# Binder variants against a Brevundimonas C-type lysozyme inhibitor domain

The target is a C-type lysozyme inhibitor domain-containing protein from Brevundimonas.

Target sequence: MQTRAQDAQTARRRTGAEIQEGILTRTVRAVYLCNNGERLSVDFDNARQMATVRQVSGKAVDLRQQRAADGIWYTASGYELRGEGAMATWTAENLEPTTCRAVD

Starting minibinder sequence: QDENGNYVYTSTIEVDGKSYPVKIRQEDDGIWVSIEGYPPMEFELDEPIEFSDEIAEIIAKAALEQAKRIFQ

This is the structural model for those sequences.
């Protein structure tokens, strides 16, 4: 374990291993624009096998990962996010499914 | 590889004998990583990263691993 002074110097210069671990352990965020006008901010938490979908309204819904051969599949009661590559279909309770595209 | 005042890296990484074109854009408290074939990804960071060619490659490879875990 590094000393306090070494930790401060390391924090200022960050090592490659620290950067790598930070990326591998953090949630991954993607933004989708949907055909129905919705914009979704999705946080993928692979460690918990969950995704949190935030809508423009500020409403956030936690979805649980389902097993898929390719791409993503996350569900909760009345909600589904399923897709491959940069494309996904978003279903919110009582609404028609809509096609969404990931953007930067 | 600075462009328009933002840190932007464009590179190709090789993993398991395959090449992946990658773009990394750093903002104040996060980075965007775009890897061909995967959705653009944002990683929130507490502090800016001092970029070098070595650090950019580390970021790209870690982001690719996360992309494979999540979007495969």
């Amino acid at each position: 374990m590094q000393t306090r002074a070494q930790d401060a110097q390391t924090a200022r210069r960050r090592t490659g291993a620290e950067i790598q671990e930070g990326i591998l352990t953090r949630t991954v965020r993607a933004v989708y624009l949907c055909n129905n006008g919705e914009r979704l901010s999705v946080d993928f938490d692979n460690a918990r096998q969950m995704a949190t979908v935030r809508q423009v309204s500020g409403k956030a819904v936690d979805l649980r990962q389902q097993r898929a051969a390719d791409g993503i599949w996350y569900t909760a009661s009345g909600y589904e996010l399923r897709g491959e590559g940069a494309m996904a279909t978003w279903t919110a309770e009582n609404l028609e499914p809509t096609t969404c595209r990931a953007v930067d | 590889q600075d462009e328009n005042g933002n840190y932007v890296y464009t590179s190709t990484i090789e993993v398991d004998g395959k090449s992946y074109p990658v773009k990394i854009r750093q903002e104040d408290d996060g980075i965007w990583v775009s890897i061909e074939g995967y959705p653009p990804m944002e990683f929130e960071l507490d502090e800016p990263i001092e970029f070098s060619d070595e650090i950019a490659e580390i970021i790209a490879k870690a982001a690719l691993e996360q992309a494979k875990r999540i979007f495969q």

All structures and binding effects described here are computed predictions, and none has been measured.

## 1. Lys18 to Arg

Replacing binder Lys18 with Arg leaves computed binding essentially unchanged. The position lies in the binder's second strand, where neither side chain keeps a steady contact with the target. Exchanging one long, positive residue for another appears to matter little here, and the starting design remains the template.

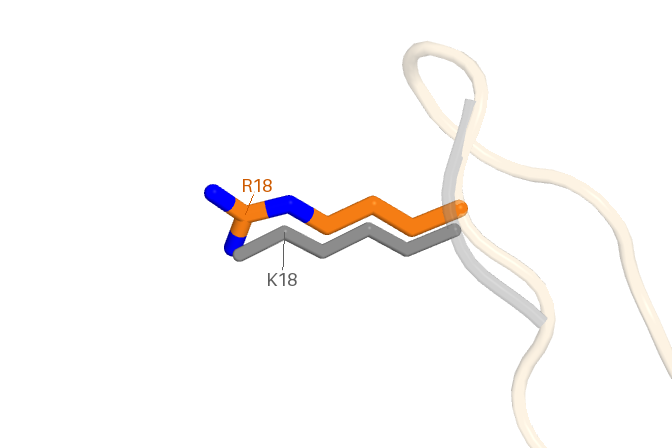
Binder Lys18 to Arg, with the old side chain in gray and the new one in orange; target residues, blue in the close-ups, are too distant to appear here. The close-ups each come from a single predicted structure, whose polar contacts are dashed; a bond that most other predictions lack is treated as absent in the text.

## 2. Gln1 to Pro

Changing binder Gln1 to Pro is predicted to boost binding. Neither residue makes a lasting contact with the target in this comparison, so the contacts do not explain the gain. Proline restricts the backbone of the N-terminal loop, but whether that matters here is unknown. This variant becomes the template.

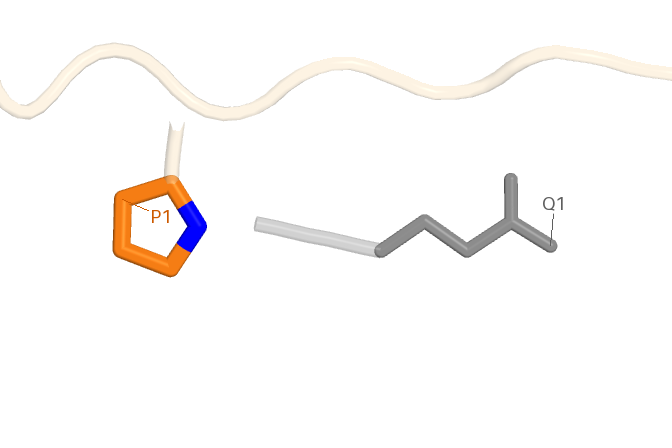
Binder Gln1 to Pro, with the old binder laid onto the new pose and no target residue near enough to draw.

## 3. Glu42 to Phe and Arg69 to Lys

With binder Glu42 replaced by Phe and Arg69 by Lys, computed binding goes up. Glu42, in the fourth strand, pairs its backbone with that of target Arg29, rests against that residue and forms a salt bridge with it. Phe gives up the salt bridge but keeps the backbone hydrogen bond and the packing. An aromatic ring can lie favorably along an arginine side chain, which may compensate for the lost charge pair.

In the binder's helix, Arg69 grazes target Leu24 and Asn46, while Lys grazes only Asn46. Position 42 offers the more obvious explanation, but neither replacement is tested alone. Both enter the template.

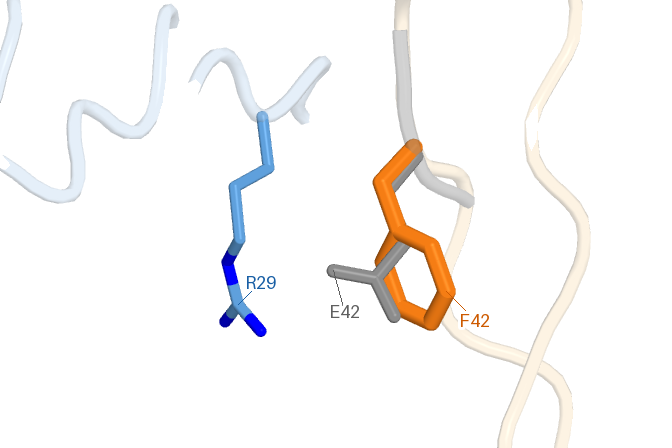
Binder Glu42 to Phe, shown with target Arg29.

## 4. Glu50 to Gln

Binder Glu50 to Gln has no appreciable effect on predicted binding. The Glu sits in a loop without a steady target contact, and the Gln only brushes target Arg13. Although this stretch of the target is rich in arginine, the negative charge has no regular partner there, which may be why it can be removed at no cost. The template keeps Glu50.

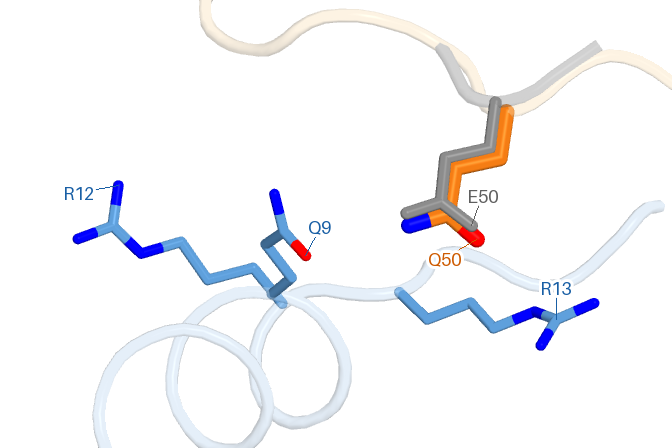
Binder Glu50 to Gln, shown with target Gln9, Arg12 and Arg13.

## 5. Leu45 to Lys

Computed binding holds level when binder Leu45 becomes Lys. Leu45, in the loop after the fourth strand, has no consistent target contact, and Lys comes only marginally within reach of target Arg26. Elsewhere, binder Glu44 gains packing against target Arg29, while binder Ile49 loses its contact with target Ile19. Position 45 seems peripheral enough to accept a positive charge even near an arginine. The replacement is not carried forward.

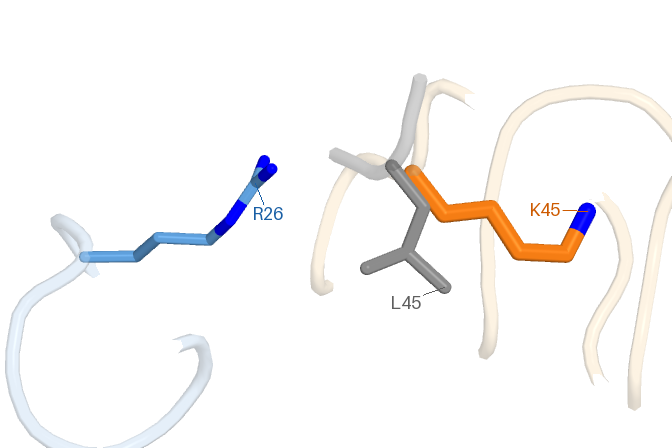
Binder Leu45 to Lys, shown with target Arg26.

## 6. Pro40 to Phe

Replacing binder Pro40 with Phe is predicted to destabilize the complex severely. Pro40, in the loop leading into the fourth strand, nestles against Ala102, Val103 and Asp104 at the end of the target chain. Phe still contacts target Val103 and Asp104 and even adds a backbone hydrogen bond to Val103, but it loses Ala102.

The likely reading is that this site suits proline's compact ring and constrained backbone, and that a projecting aromatic group spoils the fit by more than a hydrogen bond can repay. Pro40 stays in the template.

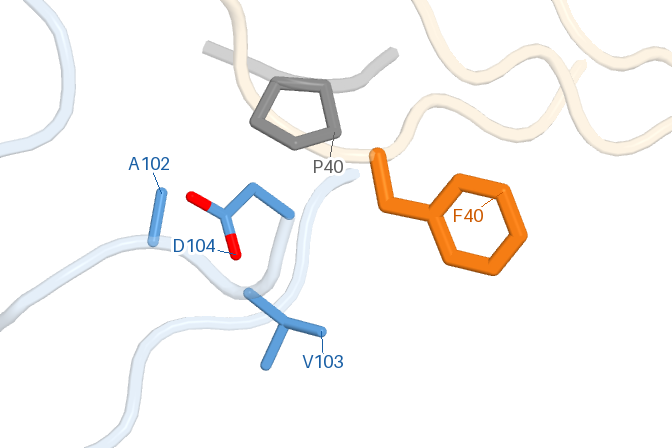
Binder Pro40 to Phe, shown with target Ala102, Val103 and Asp104.

## 7. Leu45 to Gly and Phe71 to Asn

Together, binder Leu45 to Gly and Phe71 to Asn leave the predicted stability of the complex about where it was. Gly45 has only a glancing contact with target Arg26. At the end of the binder's helix, Phe71 lies against target Phe44 and Ile72 and makes a backbone hydrogen bond with target Gly71. Asn loses these interactions and simply rests against Gly71.

The surrounding contacts shift too. Binder Gln66 gains hydrogen bonds to target Asn46, and binder Lys69 settles against the same residue. Meanwhile, binder Pro39, Ile49 and Ile70 lose touch with target Gly85, Ile19 and Asn46, respectively. The gains may offset the losses, though the paired replacements leave this uncertain. The template is unchanged.

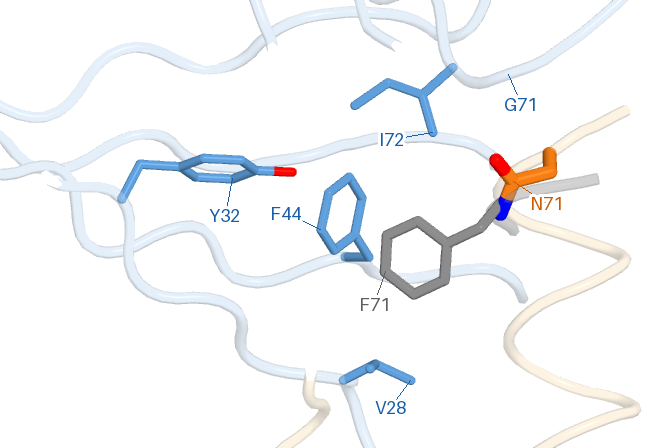
Binder Phe71 to Asn, shown with target Val28, Tyr32, Phe44, Gly71 and Ile72.

## 8. Phe71 to Trp and Gln72 to Thr

A variant combining binder Phe71 to Trp with Gln72 to Thr shows no clear change in computed binding. The larger Trp ring retains target Phe44 and Ile72 and also reaches Val28 and Ala30. Binder Gln72 only skims the target loop from Ala68 to Gly71, whereas Thr hydrogen-bonds to the backbone of Ala68 and Gly71. The backbone pairing with target Gly71 passes from binder position 71 to 72.

Binder Gln66 and Lys69 again gain contacts with target Asn46, but binder Pro40 loses target Ala102 and binder Ala62 loses target Gln20. The pocket evidently has room for Trp, yet a richer local interface brings no net predicted benefit. Neither replacement is kept.

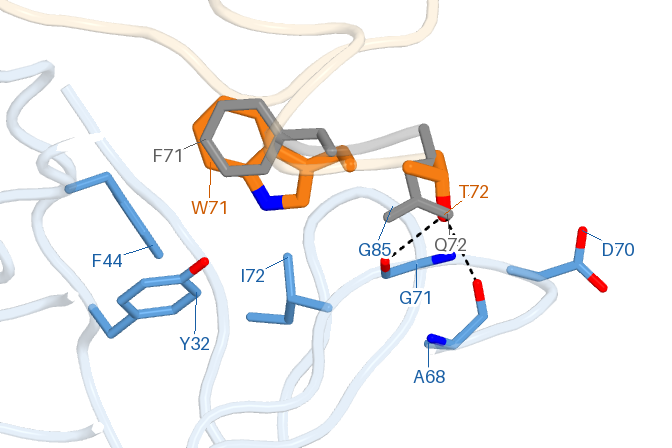
Binder Phe71 to Trp and Gln72 to Thr, shown with target Tyr32, Phe44, Ala68, Asp70, Gly71, Ile72 and Gly85.

## 9. Thr10 to Asp

Binder Thr10 to Asp is predicted to stabilize the complex. The position is in the first strand, and neither residue is in steady contact with the target, so direct contacts offer no explanation. The added negative charge could act on the binder's own structure or on long-range electrostatics, but both ideas are speculative. Asp10 joins Pro1, Phe42 and Lys69 in the template.

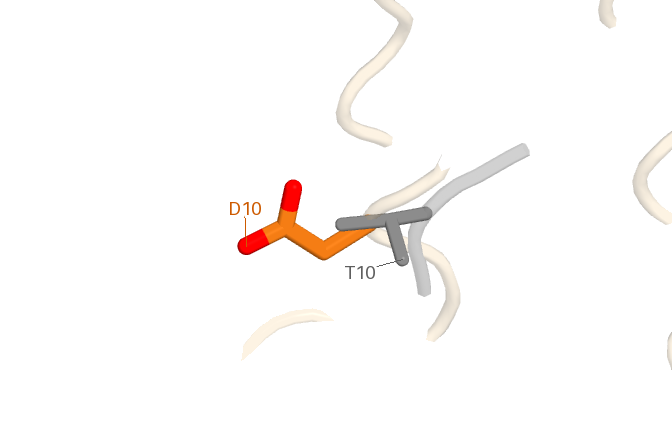
Binder Thr10 to Asp, with no target residue close enough to show.

## 10. Pro1 to Trp and Pro40 to Tyr

When binder Pro1 becomes Trp and Pro40 becomes Tyr, computed binding goes down sharply. In the current template's model, Pro1 lies against target Val103 and Asp104, and Trp does not maintain those contacts. Tyr40 keeps target Val103 and Asp104 but loses Ala102, just as Phe did in variant 6. Binder Trp32 also comes away from target Val31.

Since Phe40 alone causes a large predicted loss, an aromatic ring at position 40 is a plausible cause here too, although Trp1 may contribute. The template keeps both prolines.

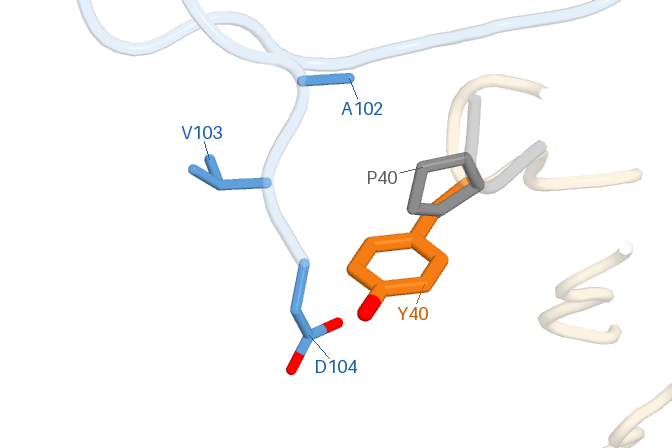
Binder Pro40 to Tyr, shown with target Ala102, Val103 and Asp104.

## 11. Phe71 to Leu

On its own, binder Phe71 to Leu is predicted to diminish binding. Phe spans target Phe44 and Ile72, while the smaller Leu reaches only Phe44. Binder Gln66 gains packing against target Ile23, which does not make up the difference.

Poorer filling of this hydrophobic site is a reasonable explanation, but it does not establish a need for an aromatic ring. Asn71 also loses Ile72 and is tolerated in variant 7, where a second replacement and new contacts with target Asn46 accompany it. Phe71 remains in the template.

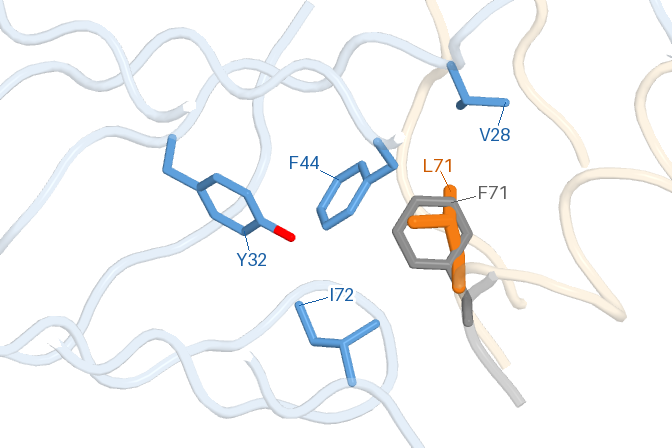
Binder Phe71 to Leu, shown with target Val28, Tyr32, Phe44 and Ile72.

## 12. Asp2 to Asn

Predicted binding is much the same after binder Asp2 is replaced with Asn. Asp2, in the N-terminal loop, makes only slight contact with target Asp104. Asn sits against that residue and forms a backbone-to-backbone hydrogen bond with it. Removing a negative charge beside an acidic residue is chemically sensible, but the closer contact may be too exposed or mobile to count. The template retains Asp2.

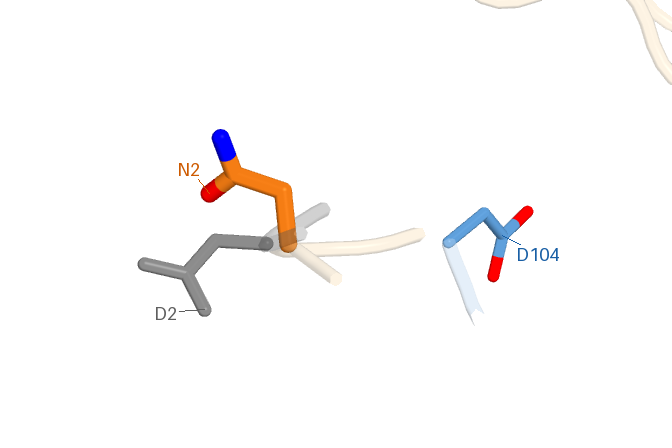
Binder Asp2 to Asn, shown with target Asp104.

## 13. Phe43 to Gly and Asp46 to Gln

The pairing of binder Phe43 to Gly with Asp46 to Gln is predicted to destabilize the complex. Phe43 projects from the fourth strand onto target Ile23 and Val28, whereas Gly, with no side chain, scarcely reaches Ile23 and Leu24. In the following loop, Asp46 forms a salt bridge with target Arg26, and the neutral Gln finds no steady partner.

Binder Ile31 and Leu45 pick up contacts with target Ile23, and binder Glu44 with target Arg29. However, backbone hydrogen bonds disappear between binder Glu44 and target Arg26, and between binder Glu47 and Pro48 and target Arg14. Lost hydrophobic packing, the lost charge pair and a loosened loop could each contribute, and this variant cannot separate them. The template stands.

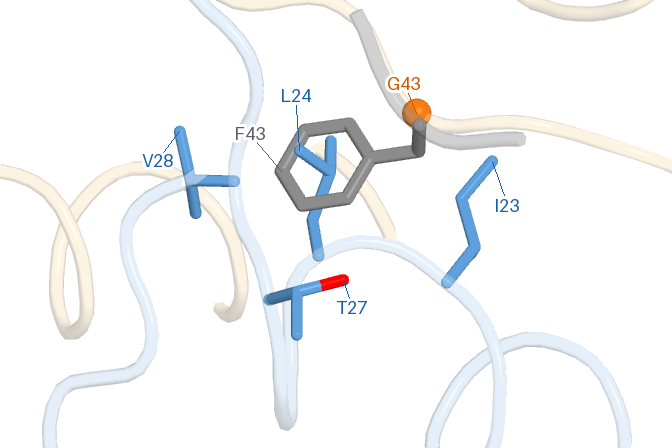
Binder Phe43 to Gly, shown with target Ile23, Leu24, Thr27 and Val28.

## 14. Pro1 to Thr

Replacing binder Pro1 with Thr makes little difference to computed binding. Thr gives up the proline's contacts with target Val103 and Asp104, while binder Leu45 gains one with target Arg26. The N-terminal contacts therefore appear dispensable, and they are an unlikely explanation for the advantage of Pro over Gln in variant 2. Pro1 is retained.

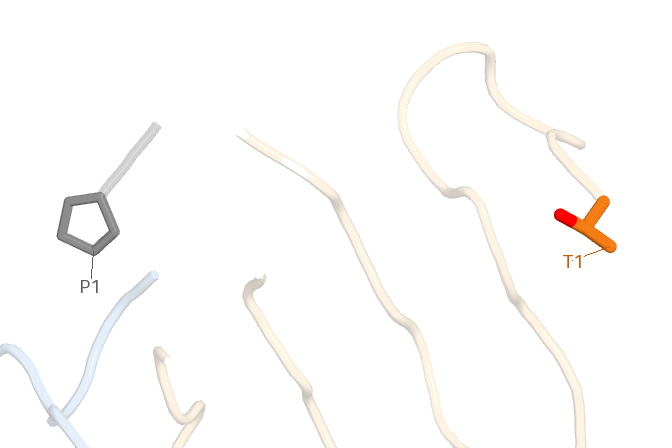
Binder Pro1 to Thr, with the old binder superimposed on the new pose and no target residue within drawing range.

## 15. Pro1 to Gln and Ile70 to Phe

Returning binder Pro1 to Gln while replacing Ile70 with Phe is predicted to diminish binding greatly. Gln1 retains only a faint contact with target Asp104. Ile70, near the end of the helix, fits against target Val28, Phe44 and Asn46. Phe keeps these neighbors and extends to target Asp45, and binder Gln66 gains packing against target Ile23.

Undoing the favorable replacement from variant 2 probably accounts for part of the loss. Its size suggests that the rigid Phe ring also fits less well than the branched Ile, despite touching more of the target, but Phe70 is not tested alone. Neither replacement is adopted.

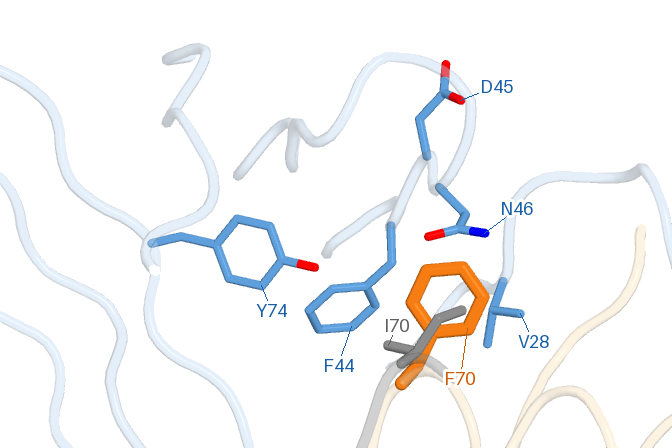
Binder Ile70 to Phe, shown with target Val28, Phe44, Asp45, Asn46 and Tyr74.

## 16. Gln66 to Met

Binder Gln66 to Met is about neutral for predicted binding. From the helix, Gln66 hydrogen-bonds to the backbone of target Ile23, Leu24 and Arg26, where the target's own helix ends, and lies against Leu24 and Val28. Met cannot reproduce those bonds, but it covers target Ile23, Leu24 and Val28. A flexible nonpolar side chain of similar length apparently recovers through packing what it loses in hydrogen bonding. The template keeps Gln66.

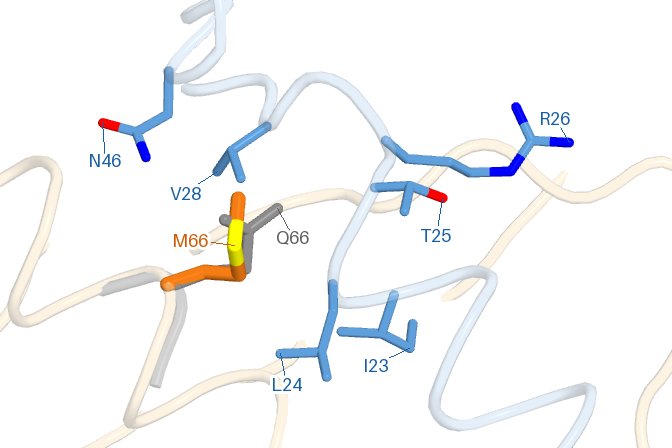
Binder Gln66 to Met, shown with target Ile23, Leu24, Thr25, Arg26, Val28 and Asn46.

## 17. Arg25 to Met and Gln66 to Thr

Computed binding goes down with binder Arg25 replaced by Met and Gln66 by Thr. Arg25, in the second strand, holds target Asp104 through a salt bridge and a hydrogen bond to its backbone. The uncharged Met has no lasting target contact. Thr66 loses the glutamine's hydrogen bonds and comes only lightly into contact with target Ile23, Leu24 and Val28.

Unlike Met66 in variant 16, Thr seems too short to substitute packing for those bonds. Either replacement, or both, could be responsible for the decline, and the template takes neither.

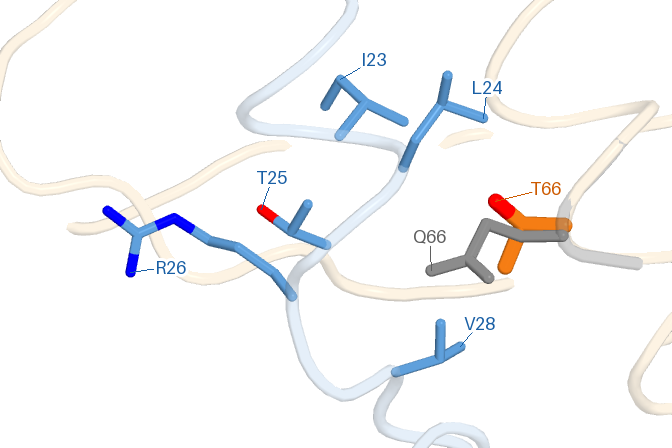
Binder Gln66 to Thr, shown with target Ile23, Leu24, Thr25, Arg26 and Val28.

## 18. Ile70 to Glu

Binder Ile70 to Glu is predicted to destabilize the complex drastically. Ile70 sits against target Val28, Phe44 and Asn46, but the Glu variant cannot be placed on the target with confidence, so its contacts are unknown. The probable difficulty is that a carboxylate would have to shed water to enter a largely nonpolar site with no positive partner. Ile70 stays in the template.

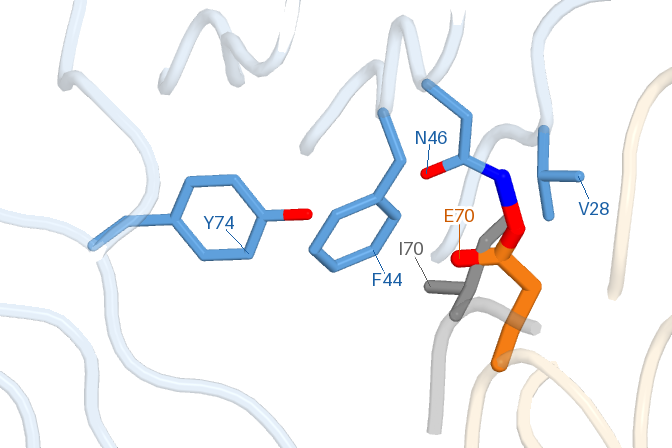
Binder Ile70 to Glu, shown with target Val28, Phe44, Asn46 and Tyr74.

## 19. Glu65 to Leu

Exchanging binder Glu65 for Leu leaves computed binding effectively the same. Both side chains lean from the helix onto target Leu24. The nonpolar part of Glu may already supply the packing available here, leaving little for a fully hydrophobic residue to add. The template keeps Glu65.

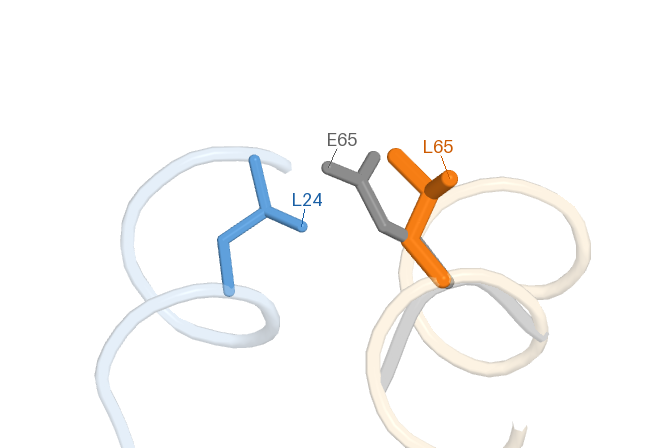
Binder Glu65 to Leu, shown with target Leu24.

## The resulting design

The best design overall is the template established by variant 9, which carries Gln1 to Pro, Thr10 to Asp, Glu42 to Phe and Arg69 to Lys. Its computed binding is far above that of the starting design, and its interface is predicted with confidence.

Final minibinder sequence: PDENGNYVYDSTIEVDGKSYPVKIRQEDDGIWVSIEGYPPMFFELDEPIEFSDEIAEIIAKAALEQAKKIFQ

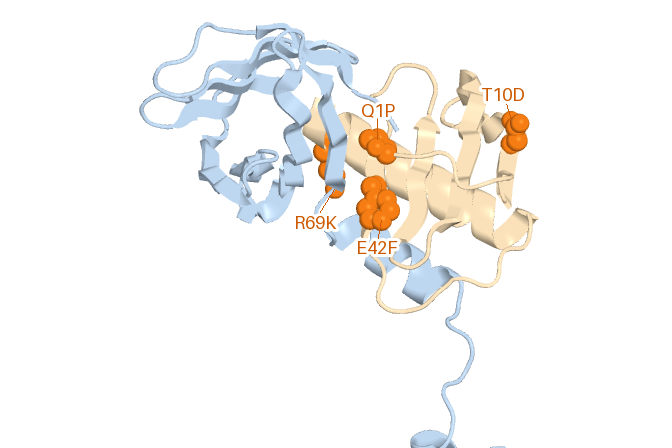
The whole final complex, with the target in pale blue, the binder in pale orange and the side chains that differ from the start as orange spheres.

## What the predictions favor against this target

The predictions favor a binder that pairs a strand with the target backbone at Arg29 and covers the adjoining hydrophobic surface. Binder Phe42 makes that pairing, while Met41 and Phe43 cover target Val28, with Phe43 also reaching Ile23. Binder Ile49, Ile55, Ile58, Ile59 and Ala62 provide nonpolar contacts along the target helix from Gly16 to Leu24, though they are not varied here.

The clearest preferences are at binder positions 40 and 70. Position 40 favors a compact proline against target Ala102 to Asp104, and position 70 favors a branched hydrophobic residue against target Val28 and Phe44. Aromatic rings at 40 and a negative charge at 70 are the main things to avoid, and Phe at 70 is suspect. At position 71, Phe is preferred to Leu against target Phe44 and Ile72, while Trp and Asn are tolerated alongside other replacements. Position 66 appears to need reach, supplied by either Gln or Met.

Around this core, the models pair binder Arg25 with target Asp104, binder Glu44 with target Arg29 and binder Asp46 with target Arg26. These charges are sensible to preserve, although none is tested alone. Binder positions 2, 18, 45, 50 and 65 accept the replacements tried, and Pro1 and Asp10 are favored for reasons the contacts do not reveal. Extra contacts alone are a poor guide: the predictions favor side chains whose size and polarity match the site.